Student: The starting design is a nanobody with this sequence: EVQLVESGGGLVQPGGSLRLSCAASGFPLSTYGMSWVRQAPGKGLEWIGRIRSTGWTIYNPSLESLVTISRDNSKNTLYLQMNSLRAEDTATYYCARAKPSASDDGLDFDYWGQGTTVTVSS

Its target is a cupin domain-containing protein from Pseudomonadota: MSSVAVNLRQALDTIPDDQPFSLLGHHRCDEESMVGVITIHNTRPDGCWERHPRGDELLVILDGRMTMRVRQPDGALLAHELAPGHALLIPRGLPHTATLHTPSIKVLFVTPRYGTEEWVEPVPAG

Backbone model:
């Protein structure tokens, strides 16, 4: 399963006439997820990585701009450019790291409550 | 060298509040997950909660309403606020640094503090 970025307004505006909704994906979790909002300040160095082995993650950008790089199952590194109104679905277990382009971002999150792994690793160029 | 030094323990009455501190040196707190763990006399280790490097916090469900973990990265110091303390909260409290890639609700740490003792008694 690959990570997917969606422009929510665009998804709403392009629902085919014969469809009741646009399905963005599924959120699977072994235990409970946290659903909340947070302001993340641009104070950490690049190369802070996370993954969530126990469930999928949904992020919705409410303010600010960022690049989220997600390691795909095939090993490729996919960069998602995210702005207000974008959603990002990250399947369970995919390593990811954020680079913020504004002093902060405001995010709605649906994130597995437990089991997050984190580490420091240089971000590959390109 | 990495060091973690807890302080702020002591005697407190039931229903009271206490804030513990953990001064970290040798590494920046902003890049590691940090946990609080406690051990009551004669008992095993009990995980209290963790603050991820991002600042997100998670807690042991049984303690979530009673505790708050925070940090001040400019002082490289971790805090544990405890409220509505009970006799069963009597324990030695430790801060600990998560091993890279360790699960955030686990007890897999590469460095521990010496601990600070909290006694809840009238």
């Amino acid at each position: 399963m690959s990570s997917v970025a969606v422009n929510l307004r665009q998804a709403l505006d392009t629902i085919p006439d014969d469809q009741p909704f646009s399905l963005l994906g599924h959120h699977r979790c072994d235990e409970e997820s946290m659903v909340g909002v947070i302001t993340i300040h641009n104070t950490r160095p690049d190369g802070c990585w996370e993954r969530h082995p126990r469930g999928d993650e949904l992020l919705v950008i409410l303010d600010g701009r960022m690049t989220m790089r997600v390691r795909q199952p095939d090993g490729a590194l996919l960069a998602h450019e995210l702005a207000p109104g974008h959603a990002l679905l990250i399947p369970r277990g995919l390593p990811h790291t954020a680079t913020l382009h504004t002093p902060s971002i405001k995010v709605l999150f649906v994130t597995p409550r437990y089991g997050t792994e984190e580490w420091v690793e240089p971000v590959p160029a390109g | 060298e990495v060091q973690l030094v807890e302080s702020g323990g002591g005697l407190v009455q039931p229903g009271g509040s206490l804030r513990l501190s953990c001064a970290a040196s040798g590494f920046p707190l902003s890049t590691y997950g940090m946990s609080w763990v406690r051990q009551a006399p004669g008992k095993g280790l009990e995980w209290i909660g963790r603050i991820r490097s991002t600042g997100w916090t998670i807690y042991n469900p049984s303690l979530e309403s009673l505790v708050t973990i925070s940090r001040d990265n400019s002082k490289n110091t971790l805090y544990l606020q405890m409220n509505s303390l009970r006799a069963e909260d009597t324990a030695t409290y430790y801060c600990a640094r998560a091993k890279p890639s360790a699960s955030d609700d686990g007890l897999d740490f590469d460095y521990w503090g010496q601990g600070t003792t909290v006694t809840v008694s009238s």

How do they fit together?

Tutor: All structures and binding outcomes here are computed, with nothing measured in a lab. The binder's CDR2 loop lays Trp56 on target strand residues Ile38, Phe109 and Thr111. Its Arg52 and CDR3 residue Asp104 hydrogen-bond to the target loop spanning Arg113 to Thr116, which framework residues Trp47 and Glu64 also touch. This is our first template, the running best that each step modifies.

Student: Binder Ser30 only grazes target Arg44. What does S30K do to engagement?

Tutor: It probably weakens it, so the template stays. No reliable pose emerges, though repulsion between lysine and that arginine is plausible.

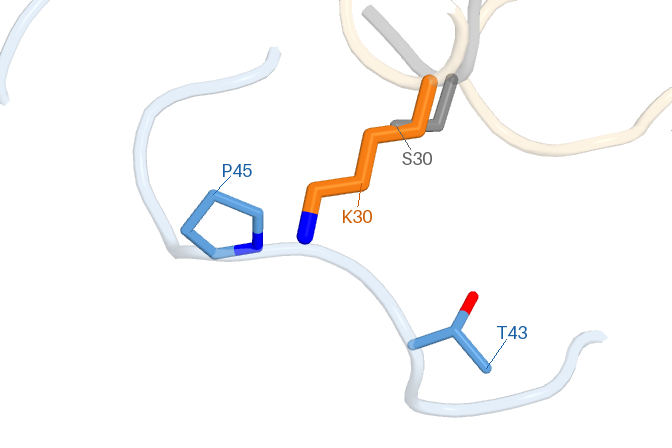
S30K near target Thr43 and Pro45, with the old side chain gray, the new one orange and target residues blue. The close-ups each come from a single predicted structure, whose polar contacts are dashed; some don't hold up in repeat predictions, and the text doesn't count them.

Student: Binder Ser53 hydrogen-bonds to target Arg44 and Glu118, and binder Ser101 pairs backbones with that glutamate. Do S53G and S101I reduce the hold?

Tutor: Yes, the predicted hold falls sharply, and neither is kept. The pose is uncertain, and the two effects cannot be separated.

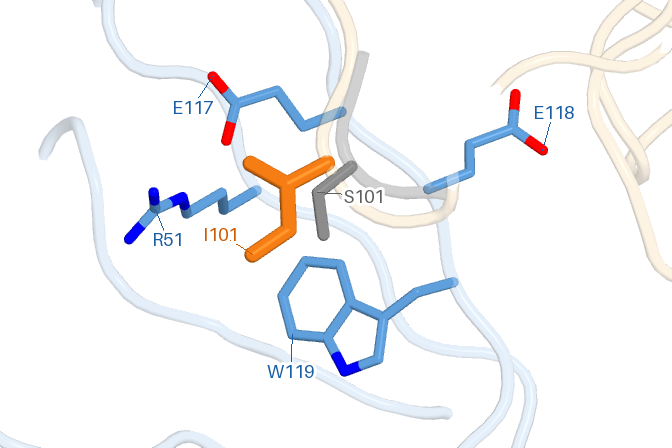
S101I near target Arg51, Glu117, Glu118 and Trp119.

Student: Binder Asp104 nestles against target Gly115 and Thr116, hydrogen-bonding to their backbone. Will D104E strengthen engagement?

Tutor: No, predicted engagement is far weaker, so aspartate stays. There is no dependable pose, but an extra methylene may push the carboxylate past its backbone partners.

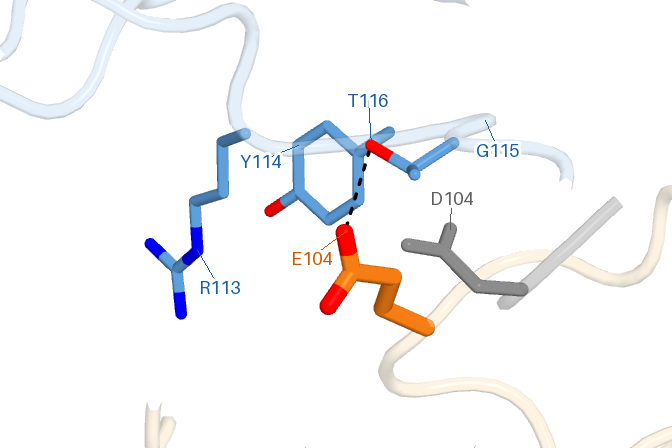
D104E beside target Arg113 through Thr116.

Student: Back to binder Ser53, with its bonds to target Arg44 and Glu118. What should S53I do?

Tutor: It probably strengthens engagement, and it enters the template. Isoleucine keeps the backbone bond to target Glu118 and rests against that residue, Cys48 and Trp119. Filling this space seems worth more than serine's hydroxyl bonds.

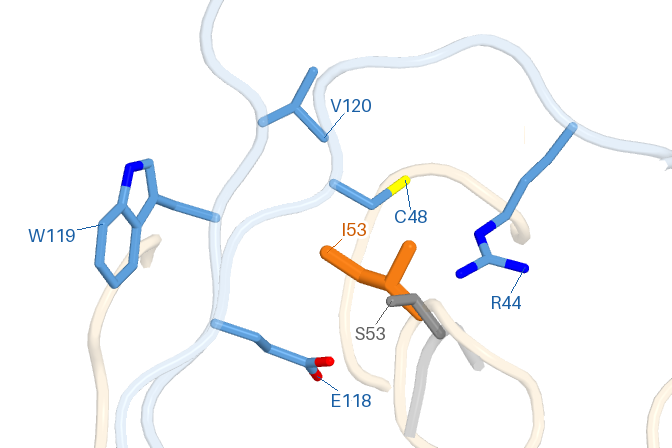
S53I among target Arg44, Cys48, Glu118, Trp119 and Val120.

Student: Binder Thr31 now just brushes target Val120, while binder Trp56 covers target Met34, Ile38 and Phe109. Do T31Y and W56L loosen the hold?

Tutor: No, the modelled hold becomes much firmer, and both carry forward. Tyrosine lies against target Pro45 and Val120, while leucine retains Met34 and Phe109. Binder Arg52 also gains a bond to the backbone of target Pro112. Better nonpolar fit may explain it, but neither change can take sole credit.

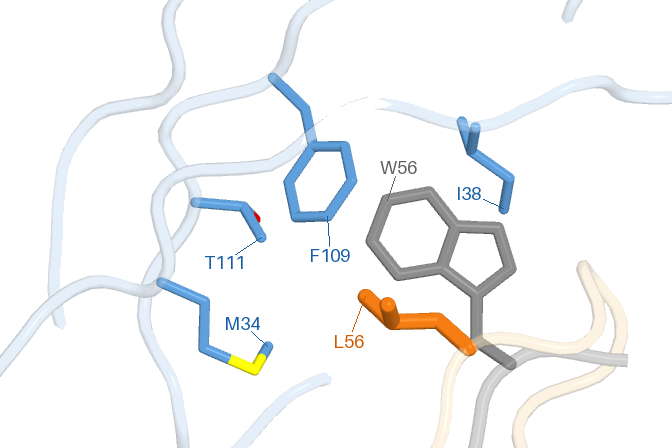
W56L near target Met34, Ile38, Phe109 and Thr111.

Student: Binder Arg52 bonds to target Pro112, Arg113 and Thr116, and binder Leu56 touches target Met34 and Phe109. Will R52L with L56N engage more strongly?

Tutor: No, far less strongly in the prediction, so the template stands. With no trustworthy pose, I can only infer a cost from losing arginine's hydrogen bonds, putting an amide on a hydrophobic patch, or both.

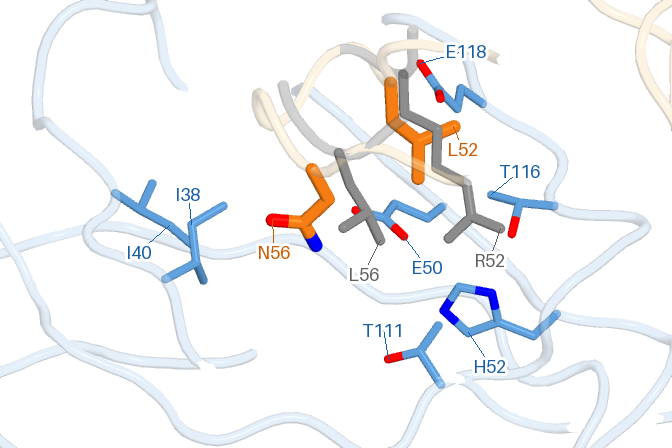
R52L and L56N near target Ile38, Thr111, Thr116 and Glu118.

Student: Binder Tyr31 meets target Pro45 and Val120, and binder Ser101 still pairs with target Glu118. What follows from Y31V and S101G?

Tutor: Probably stronger engagement, and both join the template. Valine contacts target Pro45 and Cys48, and glycine preserves the backbone bond, which needs no side chain. Compact valine may fit better, or glycine may ease the pairing.

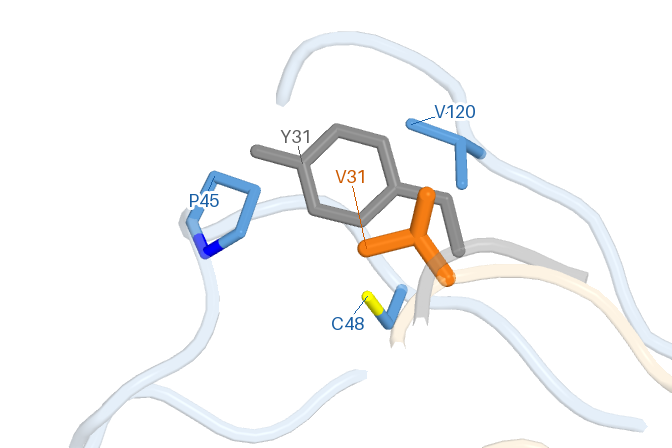
Y31V near target Pro45, Cys48 and Val120.

Student: Binder Val31 sits on target Pro45 and Cys48, while binder Thr54 skims target Ile38, Arg44 and Glu50. Do V31T and T54R reduce the hold?

Tutor: Yes, the computed hold is reduced, and both are dropped. Threonine at 31 only grazes target Val120. The new arginine reaches target Ile40 and Cys48 but lies near positively charged Arg44. Lost packing and repulsion could each contribute.

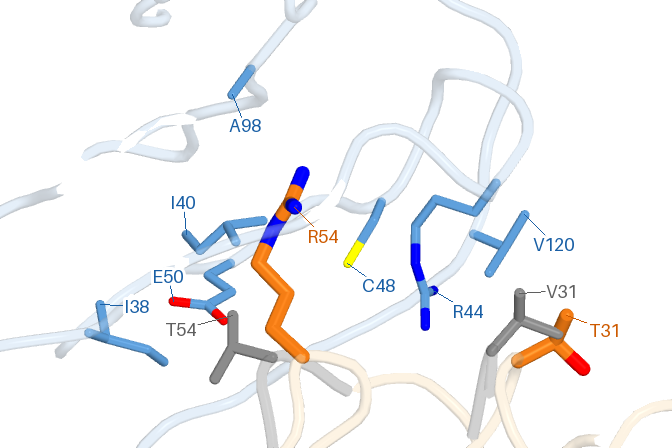
T54R and V31T near target Ile40, Arg44, Cys48 and Val120.

Student: Binder Leu56 contacts target Met34 and Phe109, and binder Ile58 spans target Met34, Arg113 and Tyr114. Will L56F and I58V strengthen engagement?

Tutor: No, it is predicted to weaken, leaving the template unchanged. Phenylalanine adds target Ile38, but valine reaches only Tyr114, and binder Arg52 loses its bond to target Pro112. The ring may displace its neighbours, or valine may be too short.

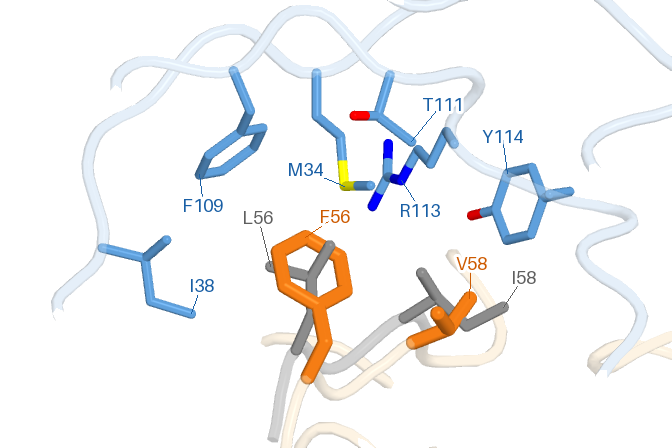
L56F and I58V near target Met34, Ile38, Phe109 and Tyr114.

Student: Binder Ala102 lightly touches target Thr116, Glu117 and Glu118. What do you expect from A102R?

Tutor: Probably little change in engagement, so alanine stays. Arginine merely skirts target Thr116 and Glu117 without a salt bridge, suggesting that a nearby opposite charge is not enough.

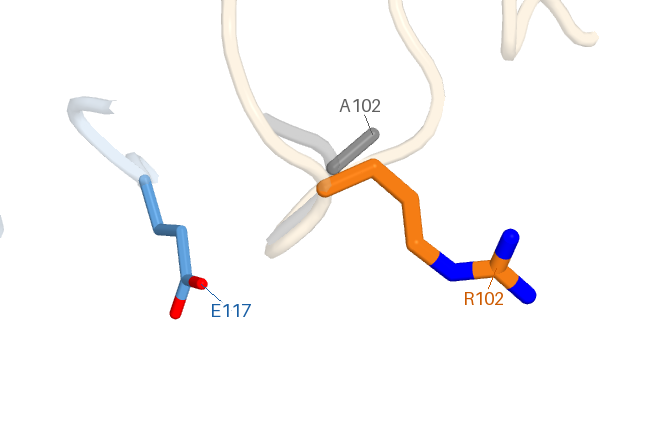
A102R beside target Glu117.

Student: Binder Gly101 pairs with target Glu118, while binder Asp105 forms a salt bridge with target Arg54 and leans on Tyr114. Do G101M and D105R loosen the hold?

Tutor: Yes, the predicted hold drops greatly, and neither is kept. Methionine retains the backbone bond and adds target Trp119. Arginine still touches target Tyr114 but bridges to target Glu31 instead, and binder Ile58 loses target Arg113 and Tyr114. The new contacts apparently fail to replace the old, though either change could be responsible.

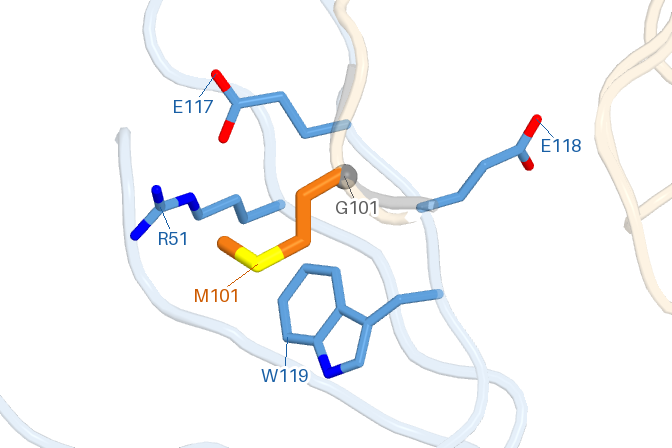
G101M near target Arg51, Glu117, Glu118 and Trp119.

Student: Binder Leu56 rests on target Met34 and Phe109, and binder Ser103 hydrogen-bonds to target Arg54. Will L56N with S103K engage more strongly?

Tutor: No, modelled engagement is far weaker, so the template remains. No clear pose emerges. Asparagine may suit the hydrophobic patch poorly, and lysine may repel target Arg54.

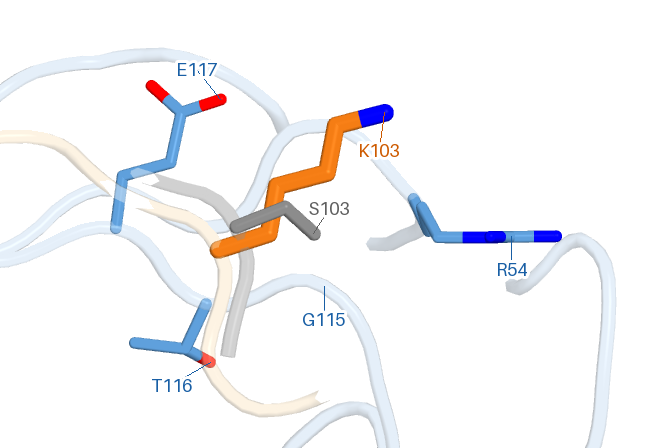
S103K near target Arg54, Gly115, Thr116 and Glu117.

Student: Binder Pro100 scarcely meets target Glu118 and Trp119. What is the consequence of P100V?

Tutor: Probably weaker engagement, so proline stays. Valine gains packing against target Trp119, so the contacts do not explain the loss. Perhaps proline helps shape CDR3.

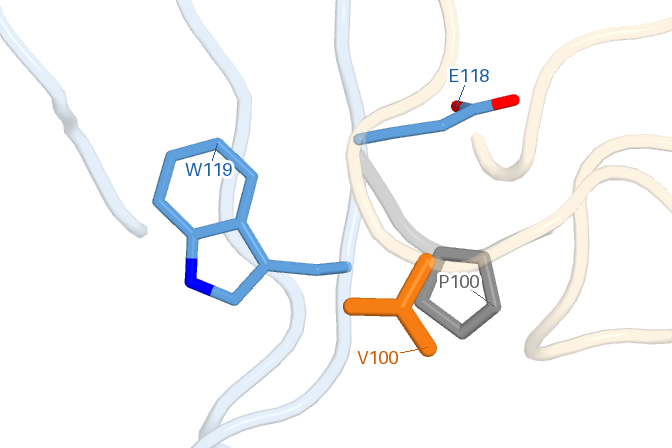
P100V beside target Glu118 and Trp119.

Student: Binder Ser103 has that bond to target Arg54. Does S103T reduce the hold?

Tutor: No, the predicted hold is about the same, and the template keeps serine. Threonine only brushes target Arg54 and Gly115 through Glu117, so the bond seems dispensable.

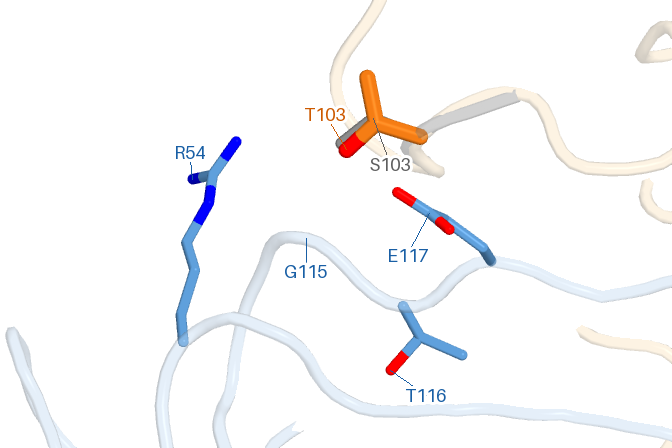
S103T near target Arg54, Gly115, Thr116 and Glu117.

Student: Binder Gly33 makes marginal contact with target Glu118. Will G33F strengthen engagement?

Tutor: No, expected engagement is far weaker, and glycine stays. The ring does lie against target Glu118, which alone explains no loss. It may crowd a residue that several binder positions rely on.

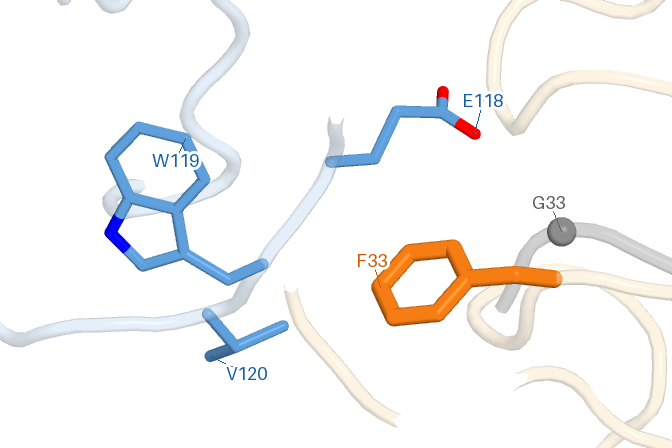
G33F near target Glu118, Trp119 and Val120.

Student: Which design ranks best overall?

Tutor: The one carrying T31V, S53I, W56L and S101G relative to the start. It has a confidently modelled interface and far better predicted binding: EVQLVESGGGLVQPGGSLRLSCAASGFPLSVYGMSWVRQAPGKGLEWIGRIRITGLTIYNPSLESLVTISRDNSKNTLYLQMNSLRAEDTATYYCARAKPGASDDGLDFDYWGQGTTVTVSS

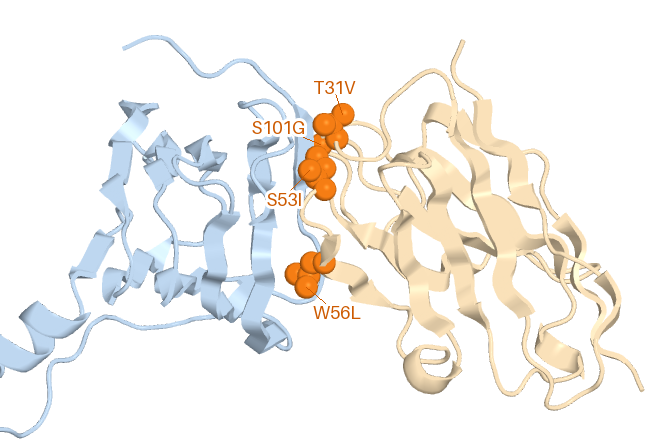
The final complex, with the target pale blue, the binder pale orange and side chains that differ from the start as orange spheres.

Student: What does this target want from a binder?

Tutor: The predictions favor moderately sized nonpolar side chains: binder Val31 and Ile53 around target Cys48, and binder Leu56 and Ile58 across target Met34, Phe109 and Tyr114. They also favor precise polar contacts, most clearly binder Asp104 against the backbone of target Gly115 and Thr116. Binder Arg52 on that same loop, Asp105 opposite target Arg54, and a small residue at binder position 101 pairing with target Glu118 look worth keeping, though that evidence comes from paired changes, as does the evidence for positions 31, 56 and 58.

Binder positions 102 and 103 show some tolerance. The predictions argue against lengthening Asp104, adding bulk at Gly33 or trading Pro100 for valine, and less directly against a polar residue at 56 or positive charge near target Arg44 and Arg54.